The starting design is a 69-residue helical minibinder with no settled position on its target, ATP synthase subunit delta from Streptococcus sanguinis. Every structure and outcome here comes from computation, not from an experiment.

Target sequence: MDKKQYAIIEKYALPFVQTVFEKGQQEDVFEKLSQIKAVFAETGLADFLSHIGISDHEKEKSLRLFQNSGSQLLDNLIEIVILNHREDLFYEIVLESQHQLEKISNEFEVTLRSVQPLTASQKEKIRPIIEQKMGLKVRSLKEELDSSLIGGFVISANNKTIDASIKRQLQVIKEKLK

Starting design: MSSVVEKLRENAKSLLEKLLESDNPNIREKAKGLEEKFEEYEKKDSGGSLIAIVIIAIKAGFMLIFENK

Predicted complex (target, then binder):
């Protein structure tokens, strides 16, 4: 993403997030942004909105389906994006808004990659370890399976990674023997 | 260009198939209604279908995430 696009995205996301936080609506809005992200992931709507062959009217009509969300602040953000003809950046604005809400609260969705699913008890035990090692609160633990790790786990949040996989340990040993 | 429309169409079809297999009969009934509209628009041979396919994709996505299970 180039710096011009990021600056435009921030122009919409930062004032929105600040207002959401000032009004104490961060939990409700965070959930609604997650719902929008999930719809975009399931439908591929981001590609539709960025396609130059699709008219502004069609893009606008698509975004207006997300209005009446139960959040006046979110509905207003969508209206501003439509009025400024920035439908092509809406998904990125949603992503950035959610990221900024995470940063303000220091509470993140954490991805855990492992070879086999963890039990509920194991997830409860690992949560405080993640919080201590990464210096953050865990909003939710999203589990992903990855047999290529051989064993152990990889934890990701806030653009940081803790790689405690057996695959990584073997690579480190291999590099030391060179 | 047509690859964007085709991707949206394929995603909508995939979502409808998942919803039609839901254990919730209300979800299955709503999904049948969307499937009927989807098939109607697939039989049309021109661009009036594009926004309709997008609307179906969005509605199916909302159902899968918010109403299913």
């Amino acid at each position: 993403m180039d710096k011009k696009q990021y600056a435009i995205i921030e122009k919409y996301a930062l004032p929105f997030v600040q207002t959401v936080f000032e009004k104490g609506q961060q939990e409700d809005v965070f959930e609604k942004l997650s719902q929008i992200k999930a719809v975009f992931a399931e439908t591929g709507l981001a590609d539709f909105l960025s396609h130059i062959g699709i008219s502004d009217h069609e893009k606008e009509k698509s975004l207006r389906l997300f209005q009446n969300s139960g959040s006046q602040l979110l509905d207003n953000l969508i209206e501003i994006v439509i009025l400024n003809h920035r439908e092509d950046l809406f998904y990125e604005i949603v992503l950035e808004s959610q990221h900024q809400l995470e940063k303000i609260s220091n509470e993140f969705e954490v991805t855990l990659r492992s070879v086999q699913p963890l039990t509920a008890s194991q997830k409860e035990k690992i949560r405080p370890i993640i919080e201590q090692k990464m210096g953050l609160k865990v909003r939710s633990l999203k589990e992903e399976l990855d047999s290529s790790l051989i064993g152990g786990f990889v934890i990701s949040a806030n653009n940081k990674t803790i790689d405690a996989s057996i695959k990584r340990q073997l690579q480190v040993i291999k590099e030391k023997l060179k | 260009m047509s690859s964007v429309v085709e991707k949206l169409r394929e995603n909508a079809k995939s979502l409808l198939e998942k919803l039609l297999e839901s254990d919730n009969p209300n979800i299955r009934e709503k999904a049948k209604g969307l499937e009927e509209k989807f098939e109607e628009y697939e039989k049309k041979d021109s661009g009036g279908s594009l926004i309709a396919i997008v609307i179906i994709a969005i509605k199916a996505g909302f159902m899968l995430i918010f109403e299913n299970k």

Each step alters the current lead, meaning the best design so far. The first, L8P, replaces Leu8 in the binder's first helix, where no contacts can yet be assigned. Is the L8P variant a stronger binder?

Result: No, it is predicted to be weaker. Proline lacks a backbone hydrogen-bond donor and probably disturbs the helix.

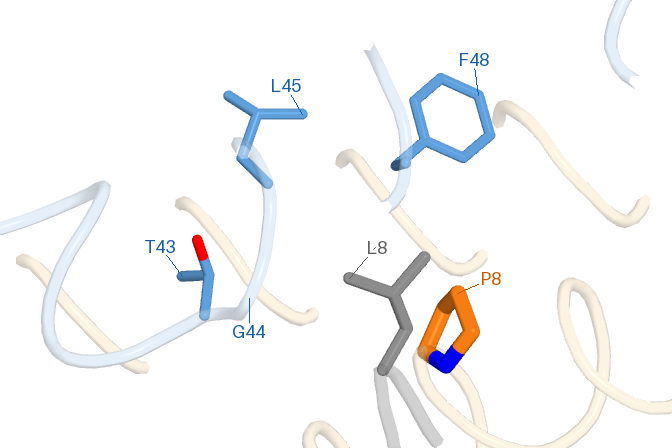
L8P beside target Thr43, Gly44, Leu45 and Phe48, with the old side chain gray, the new one orange and target residues blue. Here and below, any dashes link polar atoms that lie close in one sampled model; some don't hold up in repeat predictions, and the text doesn't count them.

N11D puts a negative charge in place of binder Asn11, another first-helix residue without defined partners. Does it strengthen, weaken or preserve binding?

Result: It weakens binding, by this estimate. The charge may be unwelcome, but there are no reliable contacts to explain why.

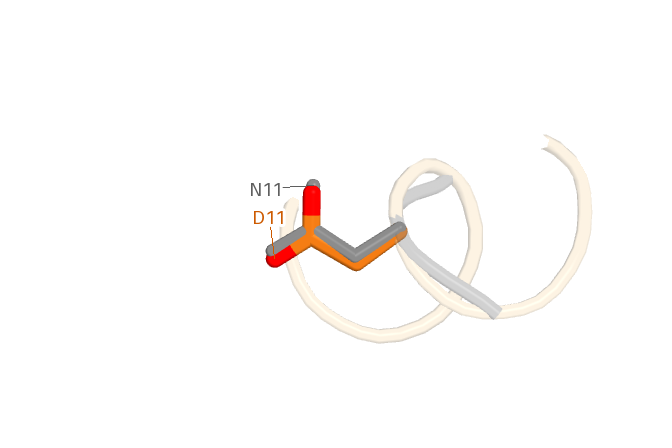
N11D, with the old binder overlaid on the new pose and no target residue close enough to draw.

L15T/I58Q makes two hydrophobic binder residues polar: Leu15 in the first helix and Ile58 in the third, neither with established contacts. In which direction does it push binding?

Result: Downward, in the prediction. Losing nonpolar surface is a plausible cause, though the two changes cannot be separated.

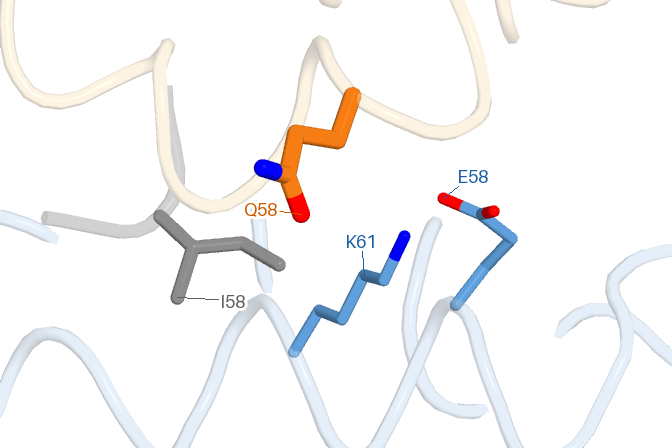
I58Q near target Glu58 and Lys61, with the old binder overlaid on the new pose.

L15Y/F62M adds an aromatic ring at binder position 15 and removes one at position 62, in the third helix. The old residues' partners are uncertain. Does this raise binding?

Result: It doesn't; it lowers predicted binding. The binder remains unsettled, and either change could be responsible.

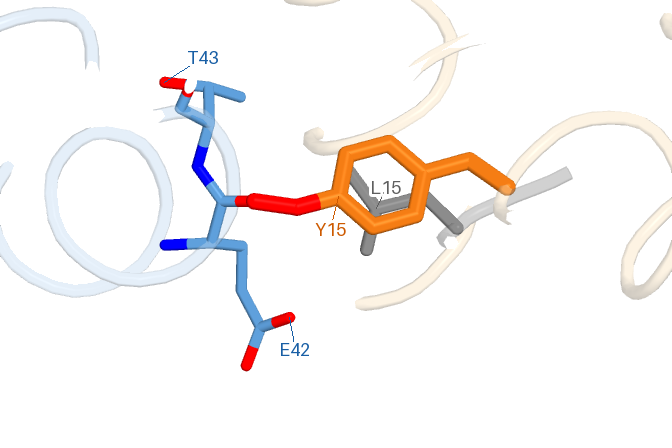
L15Y beside target Glu42 and Thr43.

K18E/F62D puts acids in place of the binder's first-helix Lys18 and third-helix Phe62, again with no contacts to go on. True or false: this costs some binding?

Result: True, modelled binding is lost. The charge reversal or the missing hydrophobic ring might each contribute.

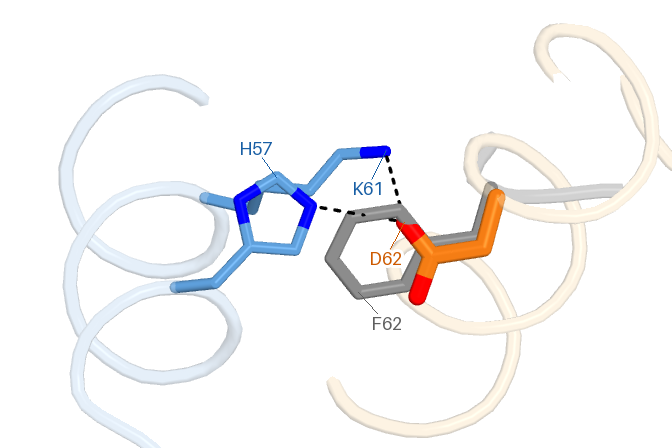
F62D near target His57 and Lys61, with the old binder overlaid on the new pose.

L8E returns to binder Leu8, still without defined partners, and makes it acidic. Will the binder engage the target more strongly?

Result: No, less strongly, as computed, so the starting design remains the current lead. Glutamate suits helices, which suggests that both changes at this position suffer from losing leucine's hydrophobic side chain.

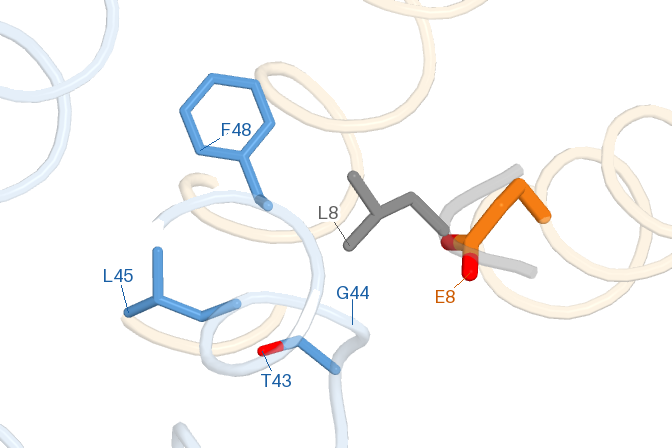
L8E beside target Thr43, Gly44, Leu45 and Phe48.

A57G removes the methyl group of Ala57, which has no assigned contacts, from the binder's third helix. Is this variant a stronger binder?

Result: Yes, it is predicted to be far stronger, and it becomes the current lead. The binder now adopts a well-defined position, with its Gly57 just grazing target Thr43. Glycine usually destabilizes helices, so the likely benefit is room: without the methyl, the helix may sit closer to the target.

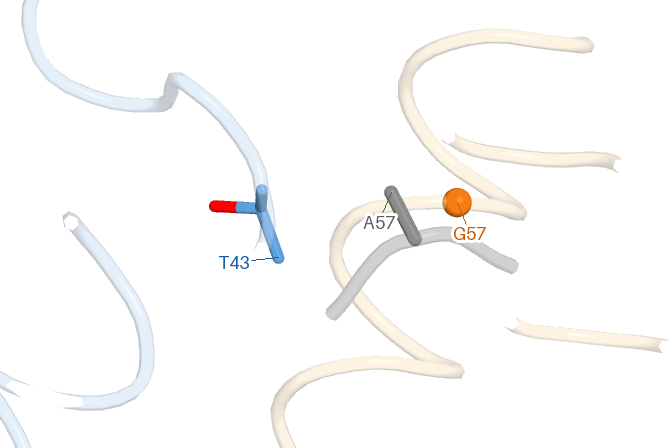
A57G beside target Thr43.

In this pose, binder Phe62 rests against target Leu65 and Phe66. Does F62L, a smaller but still hydrophobic replacement, strengthen, weaken or preserve binding?

Result: It strengthens binding, by this estimate, and is carried forward. Leucine keeps both partners and may fit them more comfortably than a rigid ring. Elsewhere, binder Lys7 gains a salt bridge to target Asp47 and binder Met1 reaches target Gly53 and Ile54, while binder Ile55 and Ile58 leave target Phe48.

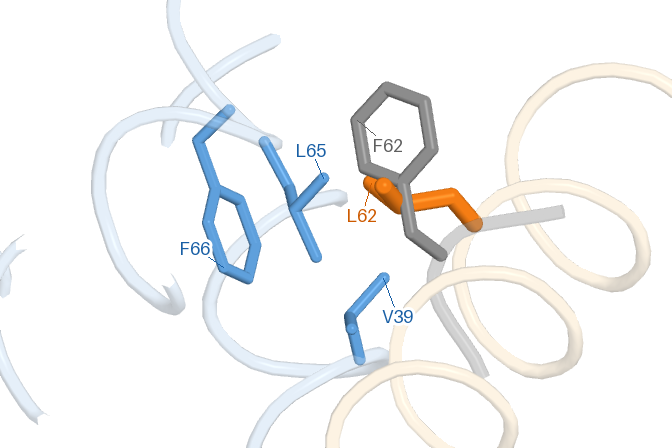
F62L with target Val39, Leu65 and Phe66.

V4Y/L62F enlarges the binder's first-helix Val4, which touches target Asp47 and His51, and restores the ring next to target Leu65 and Phe66. Which way does binding move?

Result: Sharply downward, in the prediction. Binder Tyr4 keeps only target His51, while binder Phe62 retains leucine's partners. The salt bridge to target Asp47 disappears, as does binder Asn11's hydrogen bond to the backbone of target Thr43. Undoing the previous step probably explains part of the loss, and the bulky tyrosine may also displace the first helix.

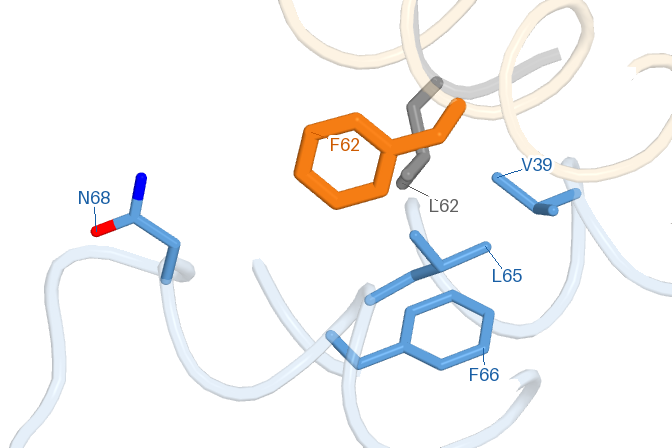
L62F with target Val39, Leu65, Phe66 and Asn68.

Gly61, in the binder's third helix, only brushes target Val39 and Thr43. Does adding a methyl group with G61A raise binding?

Result: It doesn't; predicted binding falls. Alanine does nestle against target Val39, but binder Lys7 loses its salt bridge and binder Met1 loses a backbone hydrogen bond to target His51. The methyl may act as a wedge, gaining a local contact at the expense of distant ones.

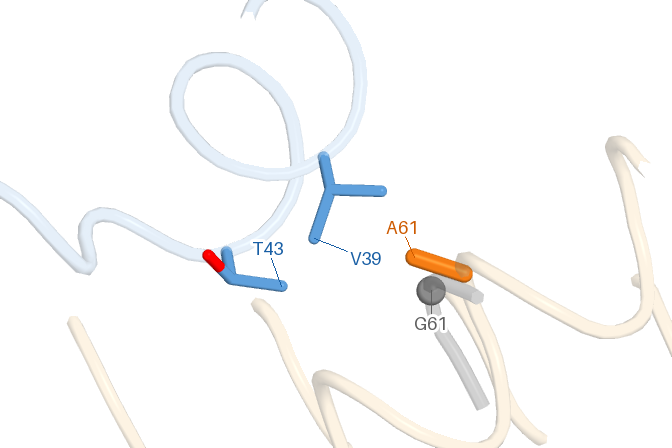
G61A beside target Val39 and Thr43.

G61Y/L64Y places tyrosines at that same glycine and at binder Leu64, a turn further on, which lightly touches target Glu42. True or false: the binder gives up some binding?

Result: True, and the computed loss is large. The binder can no longer be placed reliably. Crowding at position 61 would agree with the alanine result, although Tyr64 may share the blame.

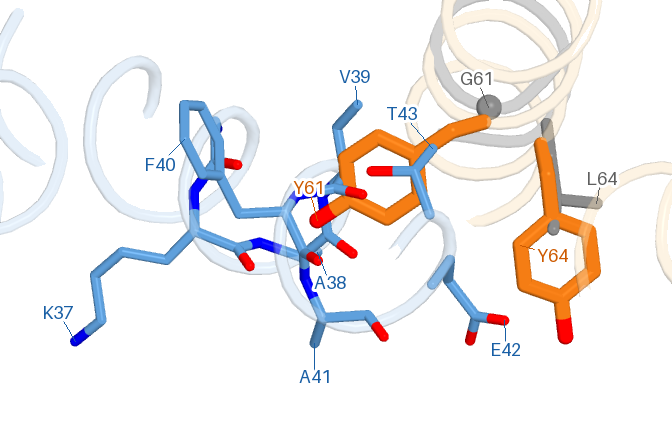
G61Y/L64Y overlaid on the earlier design's pose, with target residues Ile36 through Thr43.

I51L/L62M changes both ends of the binder's third-helix contact surface. Ile51 touches target Phe48 and Glu58, and Leu62 touches target Leu65 and Phe66. Will this pair engage the target more strongly?

Result: Yes, more strongly, as modelled, and both changes enter the current lead. Binder Leu51 keeps only target Glu58, while binder Met62 lies against target Val39 and Leu65. Flexible methionine may suit this patch, but several contacts vanish elsewhere, so the gain has no clear explanation and neither change can claim it alone.

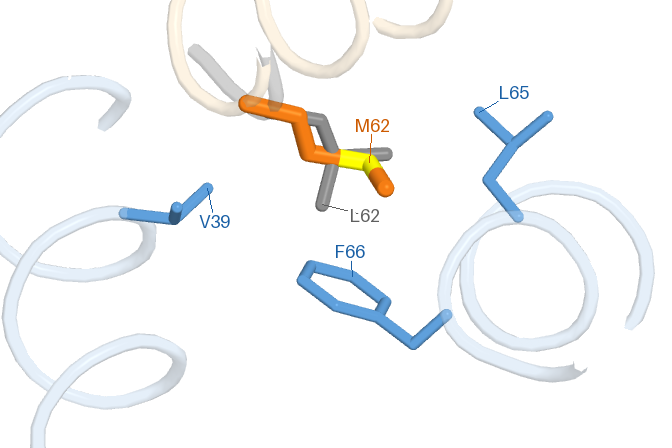
L62M with target Val39, Leu65 and Phe66.

Binder Leu8 now sits against target Gly44 and Phe48, and binder Lys18 forms a salt bridge with target Glu42. Is the L8V/K18H variant a stronger binder?

Result: No, it is predicted to be far weaker, and its position becomes uncertain. Valine has less reach than leucine, and histidine is shorter than lysine and mostly uncharged. The first helix may therefore lose two anchors at once.

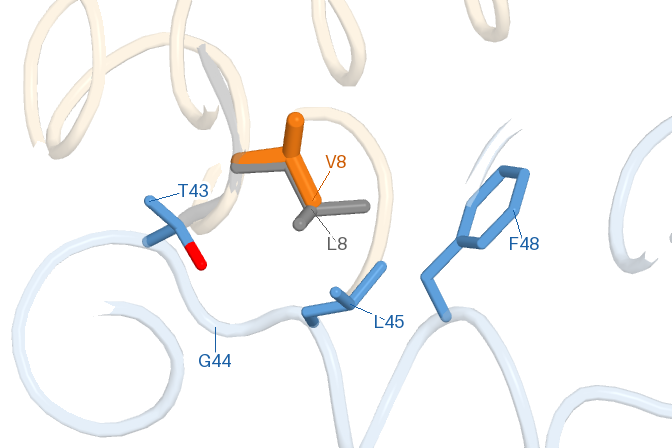
L8V beside target Thr43, Gly44, Leu45 and Phe48.

K18R alone offers target Glu42 a different positive partner in place of the binder's lysine. Does it strengthen, weaken or preserve binding?

Result: It preserves binding, by this estimate, and the current lead keeps lysine. Arginine maintains the salt bridge, and binder Leu64 also settles against target Glu42. Either long, positive side chain seems to serve.

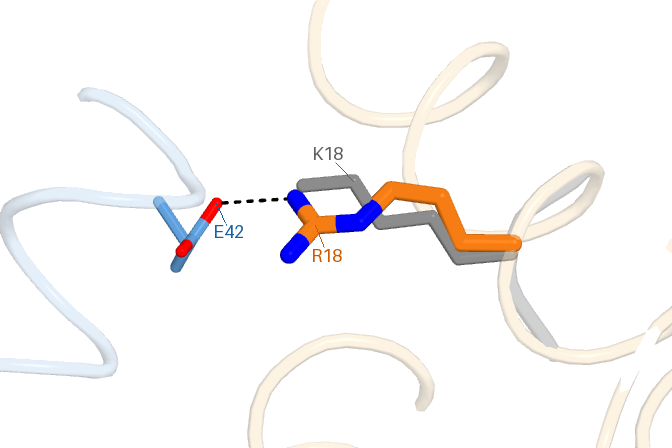
K18R beside target Glu42.

M62V puts a short, branched side chain where binder Met62 meets target Val39 and Leu65. Does it raise binding?

Result: It doesn't; it lowers computed binding. Valine touches target Val39 and Phe66 but misses Leu65. Despite some new contacts elsewhere, binder Ile55 also loses target Leu65, and binder Ile58 loses target Ser62 and Phe66. Valine's shorter reach probably shifts the packing along the helix.

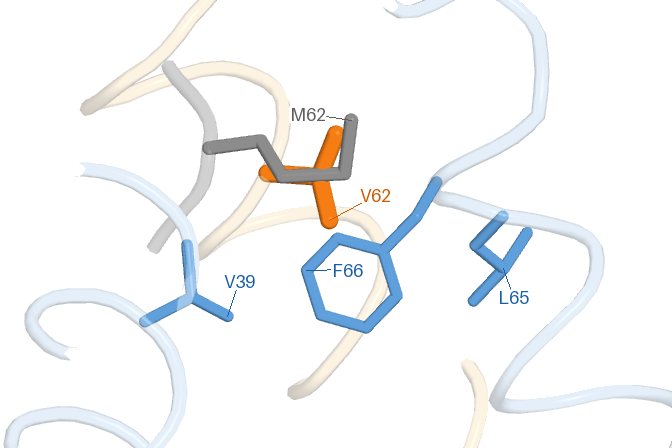
M62V with target Val39, Leu65 and Phe66.

The best design overall carries I51L/A57G/F62M. It has a confidently modelled interface and is predicted to bind far better than the starting design.

Final design: MSSVVEKLRENAKSLLEKLLESDNPNIREKAKGLEEKFEEYEKKDSGGSLLAIVIIGIKAGMMLIFENK

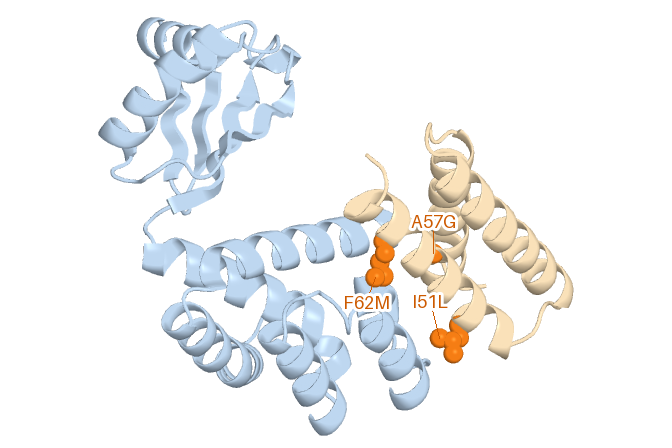
The final complex, with the target pale blue, the binder pale orange and the side chains that differ from the start as orange spheres.

The predictions favor a binder that lays two helices across a largely hydrophobic site. On the binder's first helix, Val4 meets target Asp47 and His51, Leu8 covers target Gly44 and Phe48, and Leu15 rests on target Glu42 and Thr43. Two polar anchors accompany them: binder Asn11 hydrogen-bonds to the backbone of target Thr43, and a lysine or arginine at binder position 18 pairs with target Glu42.

On the binder's third helix, Leu50 and Val54 cover target Phe48, while Ile55, Ile58 and Met62 share the patch formed by target Val39, Leu45, Leu65 and Phe66. Binder Ile65 and Phe66 extend the interface to target Gln35. Binder position 62 appears to prefer a medium-sized hydrophobic side chain, with leucine ahead of phenylalanine and methionine ahead of valine.

The predictions also favor leaving room near target Thr43, where glycine beats even alanine at binder positions 57 and 61. They argue against added bulk there and against proline or acids in place of the first helix's contact residues. With less certainty, since the evidence comes from paired changes, they also discourage a large ring at binder position 4 and shorter side chains at positions 8 and 18.